Substitutions in a minibinder against Kineosporia pyridoxine/pyridoxamine 5'-phosphate oxidase

The target was pyridoxine/pyridoxamine 5'-phosphate oxidase from Kineosporia, an enzyme of vitamin B6 metabolism.

Target sequence: MSIEHVDPAFSAQRLSYQVPGLAETELAASPLAQFRQWYDEALAHPEVSEPNAMAVATVDAFGAPTVRTVLLKHAERLGFVFFTNYGSRKATELAANPVAALDLVWMPLHRQVTVRGVVERLDERATLEYFRSRPWGSRIGAWASHQSQVVASRDALVERWREFSERWPDTGQPDDVPLPPNWGGFLVRPVEIEFWQGQPSRMHDRLVFLPAAADPTDLRITPDLLPLLDDPKAWQTIRREP

The binder was a 75-residue minibinder with three helices.

Starting sequence: GEYDELDEEATERAERIARRFNFDYEDFVELAFDALAEEQEKRGGRSANAYEDLEFLEMFLEVLEELDERLRRRR

In silico complex, binder last:
């Protein structure tokens, strides 16, 4: 049997690109510092659209994973934060099984950041502070989009928006719209953060931050190893094979 | 007009997002409201209490619903 026709559109997609490698000696002192460096580079890159778009994988009560995109809103010393409806499927799954994986992909930079971690609800004060920092229209939109049934018609959504905008007119004050009852944040506290840098040689750099006390061969998520992302002494680094 | 230009920009962003990311619908709708609010602030915009902002939002959401239906057919 001779070799079948190989479609050049698939087999000849080897790109030659010039990117800096990611050496262990070039890592920032902490995973937070490293993440912020890469995020700032993604934000400044003209071909990276939506640099804070982040896939979130959750596991339901039956052990089945699901995944969807959210927007990363904060990366801070405790972890990564996104906001959503606490009655959503992802939130229901996290209530039953509070672990998640995150993935940020910046294709033009040939970079990925992946996270495995423990999830908790963001405290109410932090949720309110973030909500009040948003423009009035965004605060009304949170009411209109997170009040219930996703399958509501466009007319129903517009009617809800009109109702809430009349109920809470823009007075220029950050508290003129109350926090919706099921709107809030999730904090993902990492036990593992991988920085992936693509290379032309396909020997991609995979540098991973793990808690300093962790066994690098143990892939379990253990909630007793949740170091602060900005503490350089709390983390070890390892390189993974591609 | 200016309203037409804003609608074109929102439509292009929604199409880009819809082709690249699989947001849950509620989060996608919230993203659309955020985009509208940000654009209005950049233009030194009026309070979103104005009735005309609601009409712009209706057009924007119509585009998002059309794109969402296209995404569901691919699944």
């Amino acid at each position: 049997m001779s070799i079948e026709h190989v479609d050049p559109a698939f087999s000849a997609q080897r790109l030659s690109y010039q990117v800096p490698g990611l050496a262990e000696t070039e890592l920032a002192a902490s995973p937070l510092a490293q993440f912020r460096q890469w995020y700032d580079e993604a934000l400044a890159h003209p071909e990276v659209s939506e640099p804070n778009a982040m896939a979130v994988a959750t596991v339901d009560a039956f052990g089945a994973p699901t995944v969807r995109t959210v927007l990363l809103k904060h990366a801070e010393r405790l972890g990564f934060v996104f906001f959503t409806n606490y009655g959503s499927r992802k939130a229901t799954e996290l209530a039953a099984n509070p672990v998640a994986a995150l993935d940020l992909v910046w294709m033009p930079l040939h970079r990925q950041v992946t996270v495995r971690g423990v999830v908790e609800r963001l405290d109410e004060r932090a949720t309110l502070e973030y909500f009040r920092s948003r423009p009035w229209g965004s605060r009304i939109g949170a009411w209109a989009s997170h009040q219930s049934q996703v399958v509501a018609s466009r007319d129903a959504l517009v009617e809800r928006w009109r109702e809430f905008s009349e109920r809470w007119p823009d007075t220029g004050q950050p508290d003129d719209v109350p926090l919706p009852p099921n709107w809030g944040g999730f904090l993902v506290r990492p036990v593992e953060i991988e920085f992936w840098q693509g290379q032309p040689s396909r020997m991609h750099d995979r540098l991973v931050f793990l808690p300093a006390a962790a066994d690098p061969t143990d892939l379990r998520i253990t909630p007793d190893l949740l170091p602060l992302l900005d503490d350089p002494k709390a983390w070890q680094t390892i390189r993974r094979e591609p | 007009g200016e309203y037409d230009e804003l609608d074109e920009e929102a439509t292009e962003r929604a199409e880009r997002i819809a082709r690249r990311f699989n947001f849950d619908y509620e989060d996608f709708v919230e993203l659309a409201f955020d985009a509208l609010a940000e654009e209005q602030e950049k233009r030194g915009g009026r309070s979103a209490n104005a009735y005309e902002d609601l009409e712009f939002l209706e057009m924007f959401l119509e585009v998002l619903e059309e794109l969402d239906e296209r995404l569901r057919r691919r699944r």

The site on the target included the strand from V67 to L71, the loop bearing S49 and E50, basic K90 and R134, and helical stretches around G137 to H146 and L157 to S165. All structures and outcomes here were computed, with no affinity measured. Each mutant was built on and compared with the best design so far, called the working design. Substitutions always refer to the binder.

1. Q40→V gave a large improvement in predicted binding. Neither side chain at this helix 2 position held a lasting contact with the target, but the binder shifted its pose. Binder D7 came to lie against target A156 and hydrogen-bond to the backbone of L157 and V158, while binder R13, R20 and F21 lost contacts with target S49 or E50. The benefit was presumably indirect. This mutant became the working design.

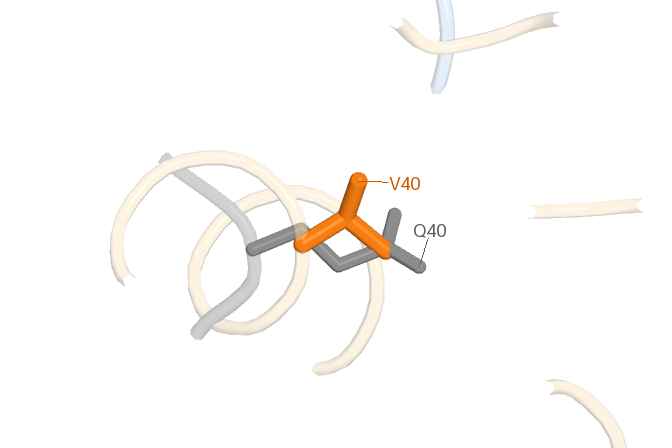
Q40→V, with the old side chain gray and the new one orange; target residues, blue in the close-ups, are too distant to appear here. These views use one predicted model apiece and draw its polar contacts as dashes; a bond that most other predictions lack is treated as absent in the text.

2. The predicted affinity of F60→L came out far behind that of the working design. On helix 3, the phenylalanine had rested against target L157 and V158, whereas leucine made no consistent contact. Binder D7 also lost its hold on that segment. The smaller side chain probably could not cover this hydrophobic patch, and F60 was retained.

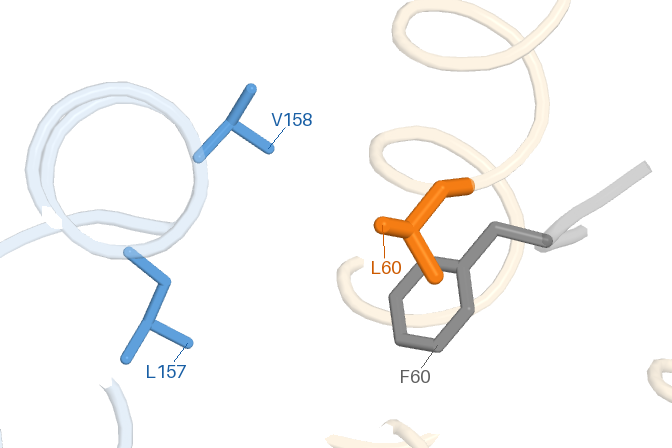
F60→L beside target L157 and V158.

3. For E15→S/N22→S/E30→L/A37→K, the computed verdict was strongly destabilizing for binding. No reliable pose emerged, so the new contacts were unknown. Previously, binder loop residue N22 had hydrogen-bonded to target V67 and T69, and binder E30, on helix 2, to target H146 and W183. Disturbing these bonds, or crowding target G137 with a lysine, could have caused the decline. The set was dropped.

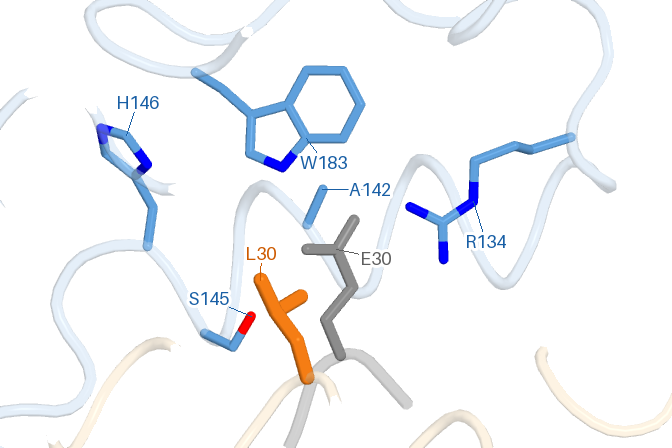
E30→L with target R134, A142, S145, H146 and W183.

4. When modelled, T11→A/D24→L/F33→L/A37→N fell far behind the working design and could not be placed with confidence. Binder T11 had hydrogen-bonded to the backbone of target D155, and binder D24 had paired with target K90. On helix 2, binder F33 and A37 had lain against target G141 and G137 respectively, where the lack of a side chain allows close approach. No single cause could be identified, and nothing was kept.

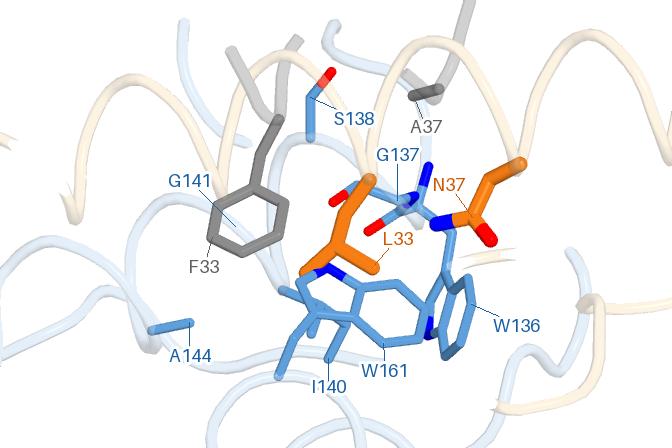
F33→L/A37→N laid onto the earlier design's pose, near target G137, G141, A144 and W161.

5. T11→D/F21→Y/L36→F/R74→W made predicted binding stronger. Near the end of helix 3, tryptophan kept the arginine's contacts with target E50 and A53 and also reached T69, as a broad ring might. Binder Y21 preserved a backbone hydrogen bond to target T69, binder D11 lost the threonine's bond to target D155, and binder F36 had no stable target contact. The tryptophan was a plausible contributor but was not tested alone. All four substitutions were carried forward.

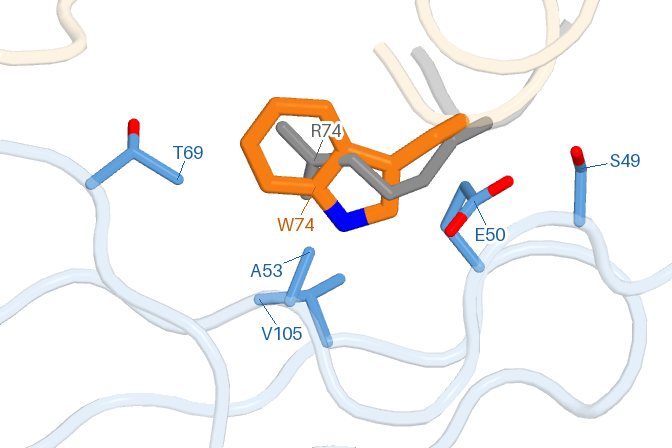
R74→W among target S49, E50, A53, T69 and V105.

6. Against the target, D24→E/Y25→E/V29→L/R73→K had essentially no predicted effect. The longer acid at loop position 24 formed salt bridges with both target R68 and K90, where aspartate had reached only K90. Binder L29 met target S145 and L157 as valine had, and binder positions 25 and 73 remained peripheral. Losses elsewhere, including binder F23 against target L71, may have offset the gains. The working design stood.

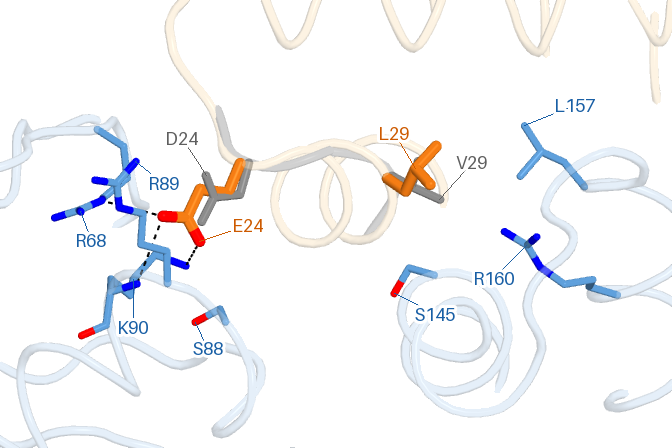
D24→E/V29→L with target R68, K90, S145 and L157.

7. Y3→F/A10→G/F33→M/R73→D brought a decline in predicted binding. Methionine touched the same target residues as phenylalanine (G141, A144, L157 and W161), and the other three positions had little contact to lose, so their contacts did not explain the result. Glycine may have loosened helix 1, or helix 3 may have been disturbed, since binder R70 lost its hydrogen bond to target S49. The mutant was set aside.

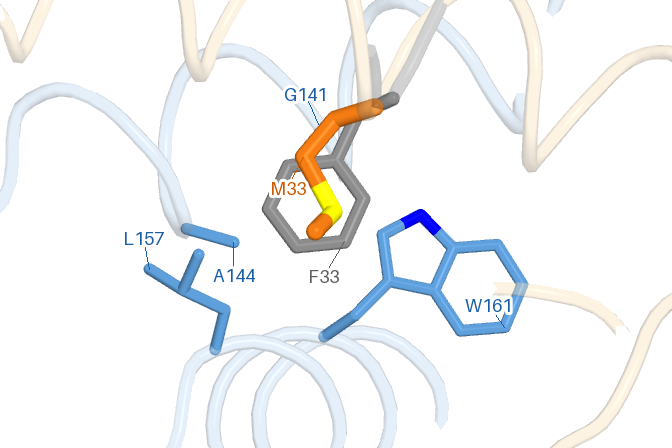
F33→M beside target G141, A144, L157 and W161.

8. The computed affinity of F56→L came out about even with the working design. On helix 3, the ring had leaned on target V158 and W161, while leucine only grazed V158 and R162. New contacts from binder Y51 and D53 to target R162 may have compensated. Position 56 thus tolerated a substitution that position 60 had not, though the phenylalanine stayed.

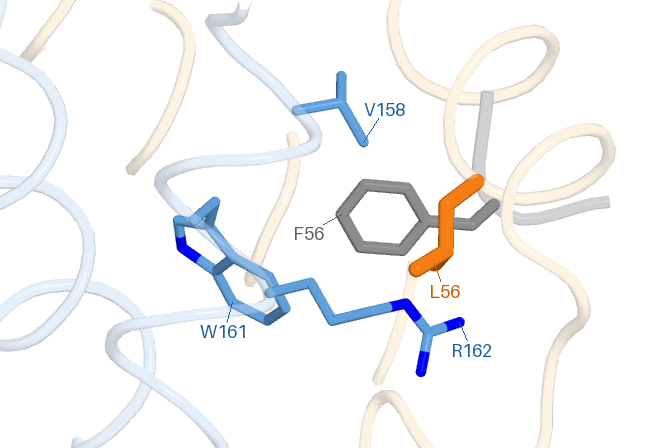
F56→L near target V158, W161 and R162.

9. For Y3→R/E26→D/F33→L/E52→T, the predicted verdict was roughly neutral. Binder R3 gained a salt bridge to target E159, but the shorter acid at binder position 26 lost hydrogen bonds to target N85 and H146. Binder L33 kept the ring's partners except target A144, and binder T52 only brushed target R162. This suggested that F33→L alone did not account for mutant 4. None was adopted.

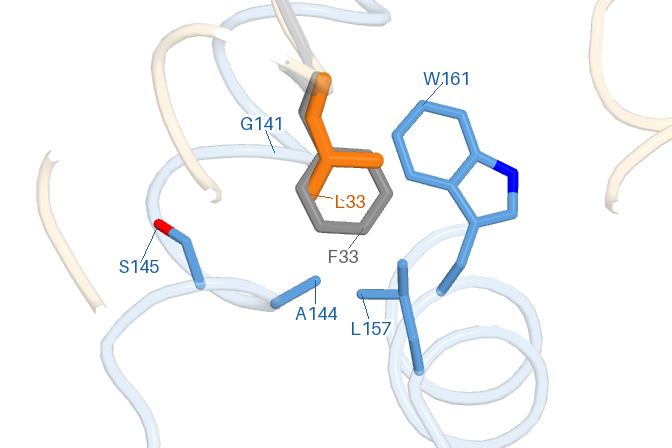
F33→L with target G141, A144, S145, L157 and W161.

10. When modelled, E8→R/E15→G/D24→E/F33→W came out ahead of the working design. Tryptophan remained against target G141 and W161 and exchanged A144 and L157 for V158, a largely nonpolar setting suited to its ring. Binder E24 again bridged target R68 and K90. Binder positions 8 and 15 made little or no contact, yet D7 on the same helix gained hydrogen bonds to the backbone of target L157 and E159. Credit could not be assigned, especially as D24→E had also appeared in a neutral mutant. All four entered the working design.

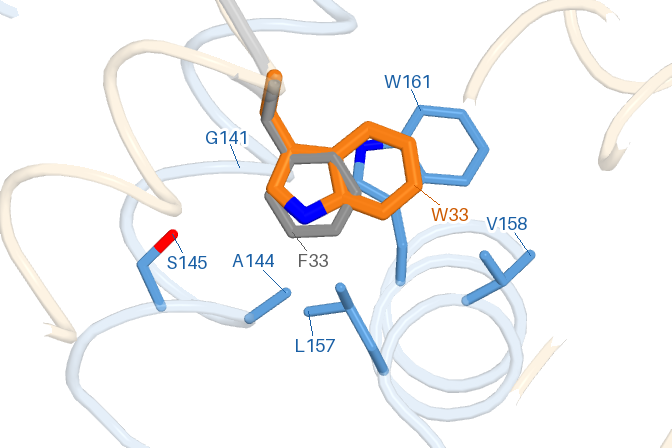
F33→W with target G141, A144, S145, L157, V158 and W161.

11. E26→D made predicted binding little different. Shortening this helix 2 side chain removed its hydrogen bonds to target N85 and H146, leaving only contact with S145. In agreement with mutant 9, those bonds appeared dispensable, perhaps because water could replace them at little cost. E26 was left in place.

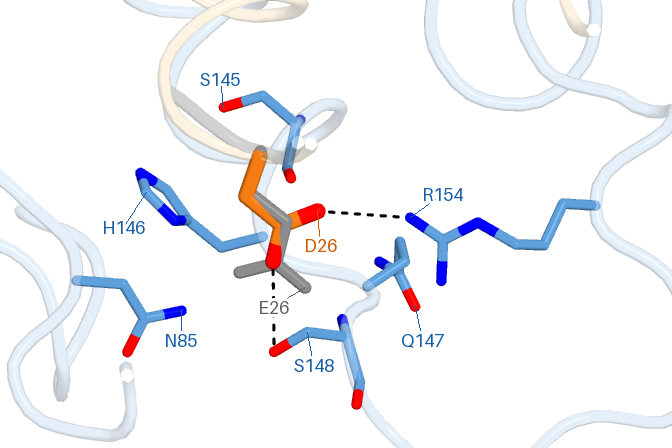
E26→D near target N85, S145 and H146.

12. Against the target, F23→W/D27→R/E30→L/F60→I was predicted to be strongly unfavorable, and it yielded no dependable pose. Binder D27 had engaged target T84 and K90, and binder E30 had engaged target R134, H146 and W183. Both salt bridges were forfeited, and arginine could have repelled target K90. The mutant also enlarged the ring beside target T69 and shrank the sensitive binder F60, leaving several possible causes. It was discarded.

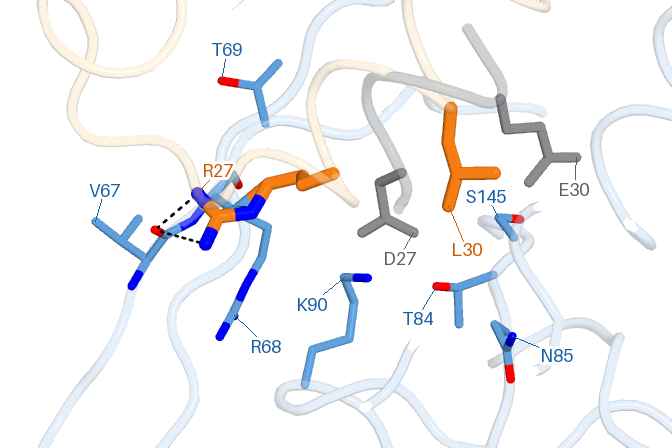
D27→R/E30→L with target R68, T69, T84, K90 and S145.

13. Y3→R produced no appreciable change in predicted binding. At the start of helix 1, tyrosine had hydrogen-bonded to target E159, which arginine scarcely reached despite its opposite charge. The salt bridge of mutant 9 did not recur, and this position seemed to contribute little. Y3 remained.

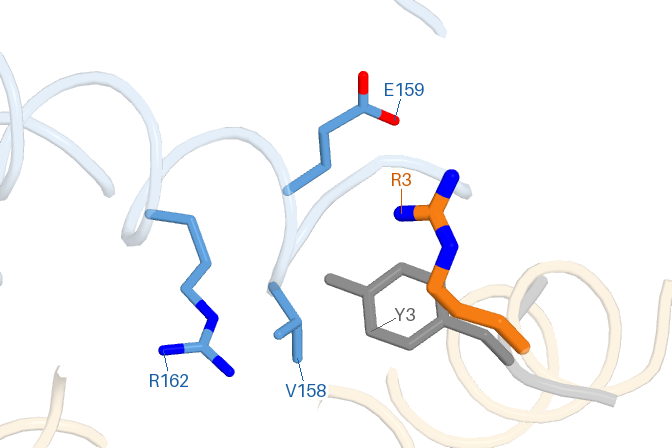
Y3→R near target V158, E159 and R162.

14. The predicted affinity of R8→S/E26→D/E30→K/R70→Y came out far behind, with no trustworthy pose. Lysine reversed the charge that had paired with target R134, and tyrosine removed the helix 3 salt bridge to target E50. Because E26→D was neutral alone and binder R8 had only skimmed target D155, binder positions 30 and 70 were the likelier causes. The working design was unchanged.

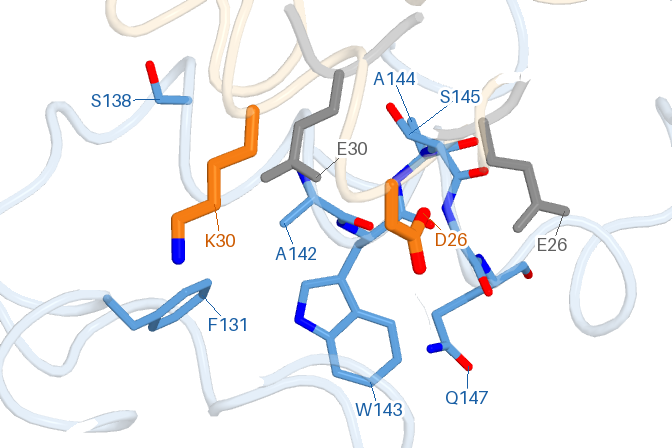
E26→D/E30→K laid onto the earlier design's pose, near target S138, A142, S145 and H146.

15. For A14→L/F56→E/R70→E/W74→Y, the computed verdict was heavily destabilizing for binding. Binder E56 gave up the ring's contacts with target V158, W161 and R162, and a charge probably suited that patch less well than leucine had. Binder E70 set an acid beside target E50 in place of a salt bridge. Binder Y74 retained target A53 but lost S49, E50 and T69, while binder L14 made no lasting contact. These effects could not be separated, and the set was rejected.

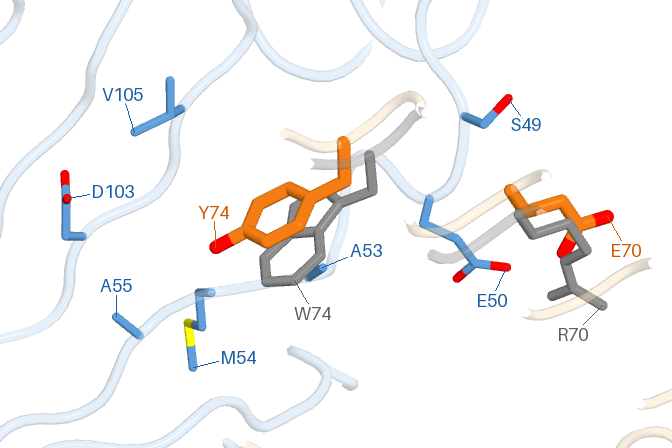
R70→E/W74→Y with target S49, E50, A53 and V105.

16. When modelled, E24→H/E30→L/E52→D/R70→N finished behind the working design. Binder L30 still touched target A142 and W183 but could make none of the glutamate's side-chain polar bonds. Binder H24 and N70 stayed beside their partners without salt bridges, and binder position 52 remained marginal. Lost charge pairing was a likely cause. A pose survived here, so E30→L did not by itself explain its absence in mutants 3 and 12. Nothing was carried forward.

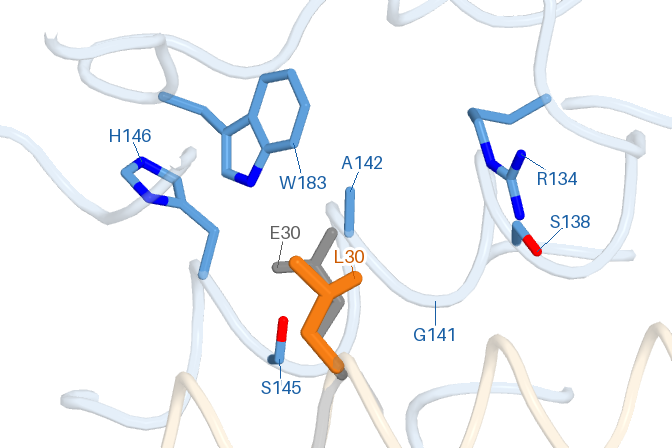
E30→L among target R134, A142, H146 and W183.

17. D7→E/N22→T/D27→N/L71→F made predicted binding much weaker. Binder D7 had hydrogen-bonded to the backbone of target L157, V158 and E159, apparently capping the start of that helix. The longer glutamate lost these bonds and sat near the like charge of target E159. Binder T22 kept its backbone bonds to target T69 but lost V67 and R68, and binder N27 kept target T84 but lost the K90 salt bridge. Closer contact between binder F71 and target E50 evidently did not compensate, and the mutant was dropped.

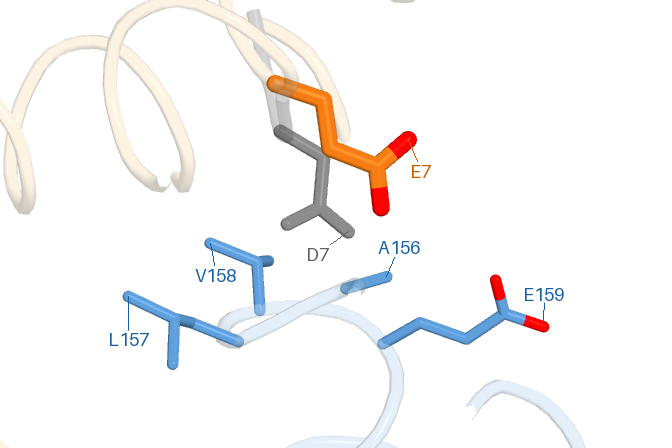
D7→E beside target A156, L157, V158 and E159.

The best design overall was mutant 10, carrying E8→R/T11→D/E15→G/F21→Y/D24→E/F33→W/L36→F/Q40→V/R74→W relative to the start. Its predicted binding was far better than that of the starting design, and its interface was modelled with confidence.

Final sequence: GEYDELDREADERAGRIARRYNFEYEDFVELAWDAFAEEVEKRGGRSANAYEDLEFLEMFLEVLEELDERLRRWR

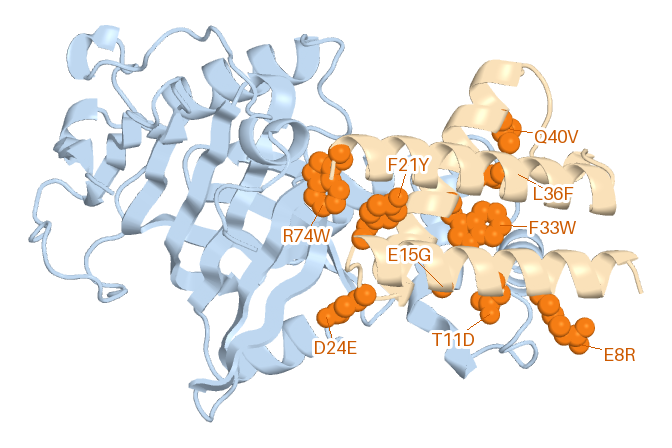
The final complex, with the target pale blue, the binder pale orange and side chains that differ from the start as orange spheres.

The predictions favored hydrophobic cover for target L157, V158 and W161. Binder F60 had the clearest support, while position 56 accepted phenylalanine or leucine, and tryptophan at 33 belonged to an improved set. Binder V40 was strongly favored over glutamine despite having no steady contact of its own.

The predictions also favored well-placed polar groups, although that evidence came from combined substitutions. These were a short acid at binder position 7 for the target backbone at L157 to E159, asparagine at binder 22 along the target strand, acids at binder 24 and 27 for target R68 and K90, and glutamate at binder 30 for target R134, H146 and W183. Binder R70 and W74 suited the surface around target E50 and A53, whereas binder positions 3 and 26 tolerated the substitutions tested singly. On the binder, the predictions argued against shrinking F60, lengthening D7, neutralizing or reversing the acids at 27 and 30, and placing an acid at 56 or 70.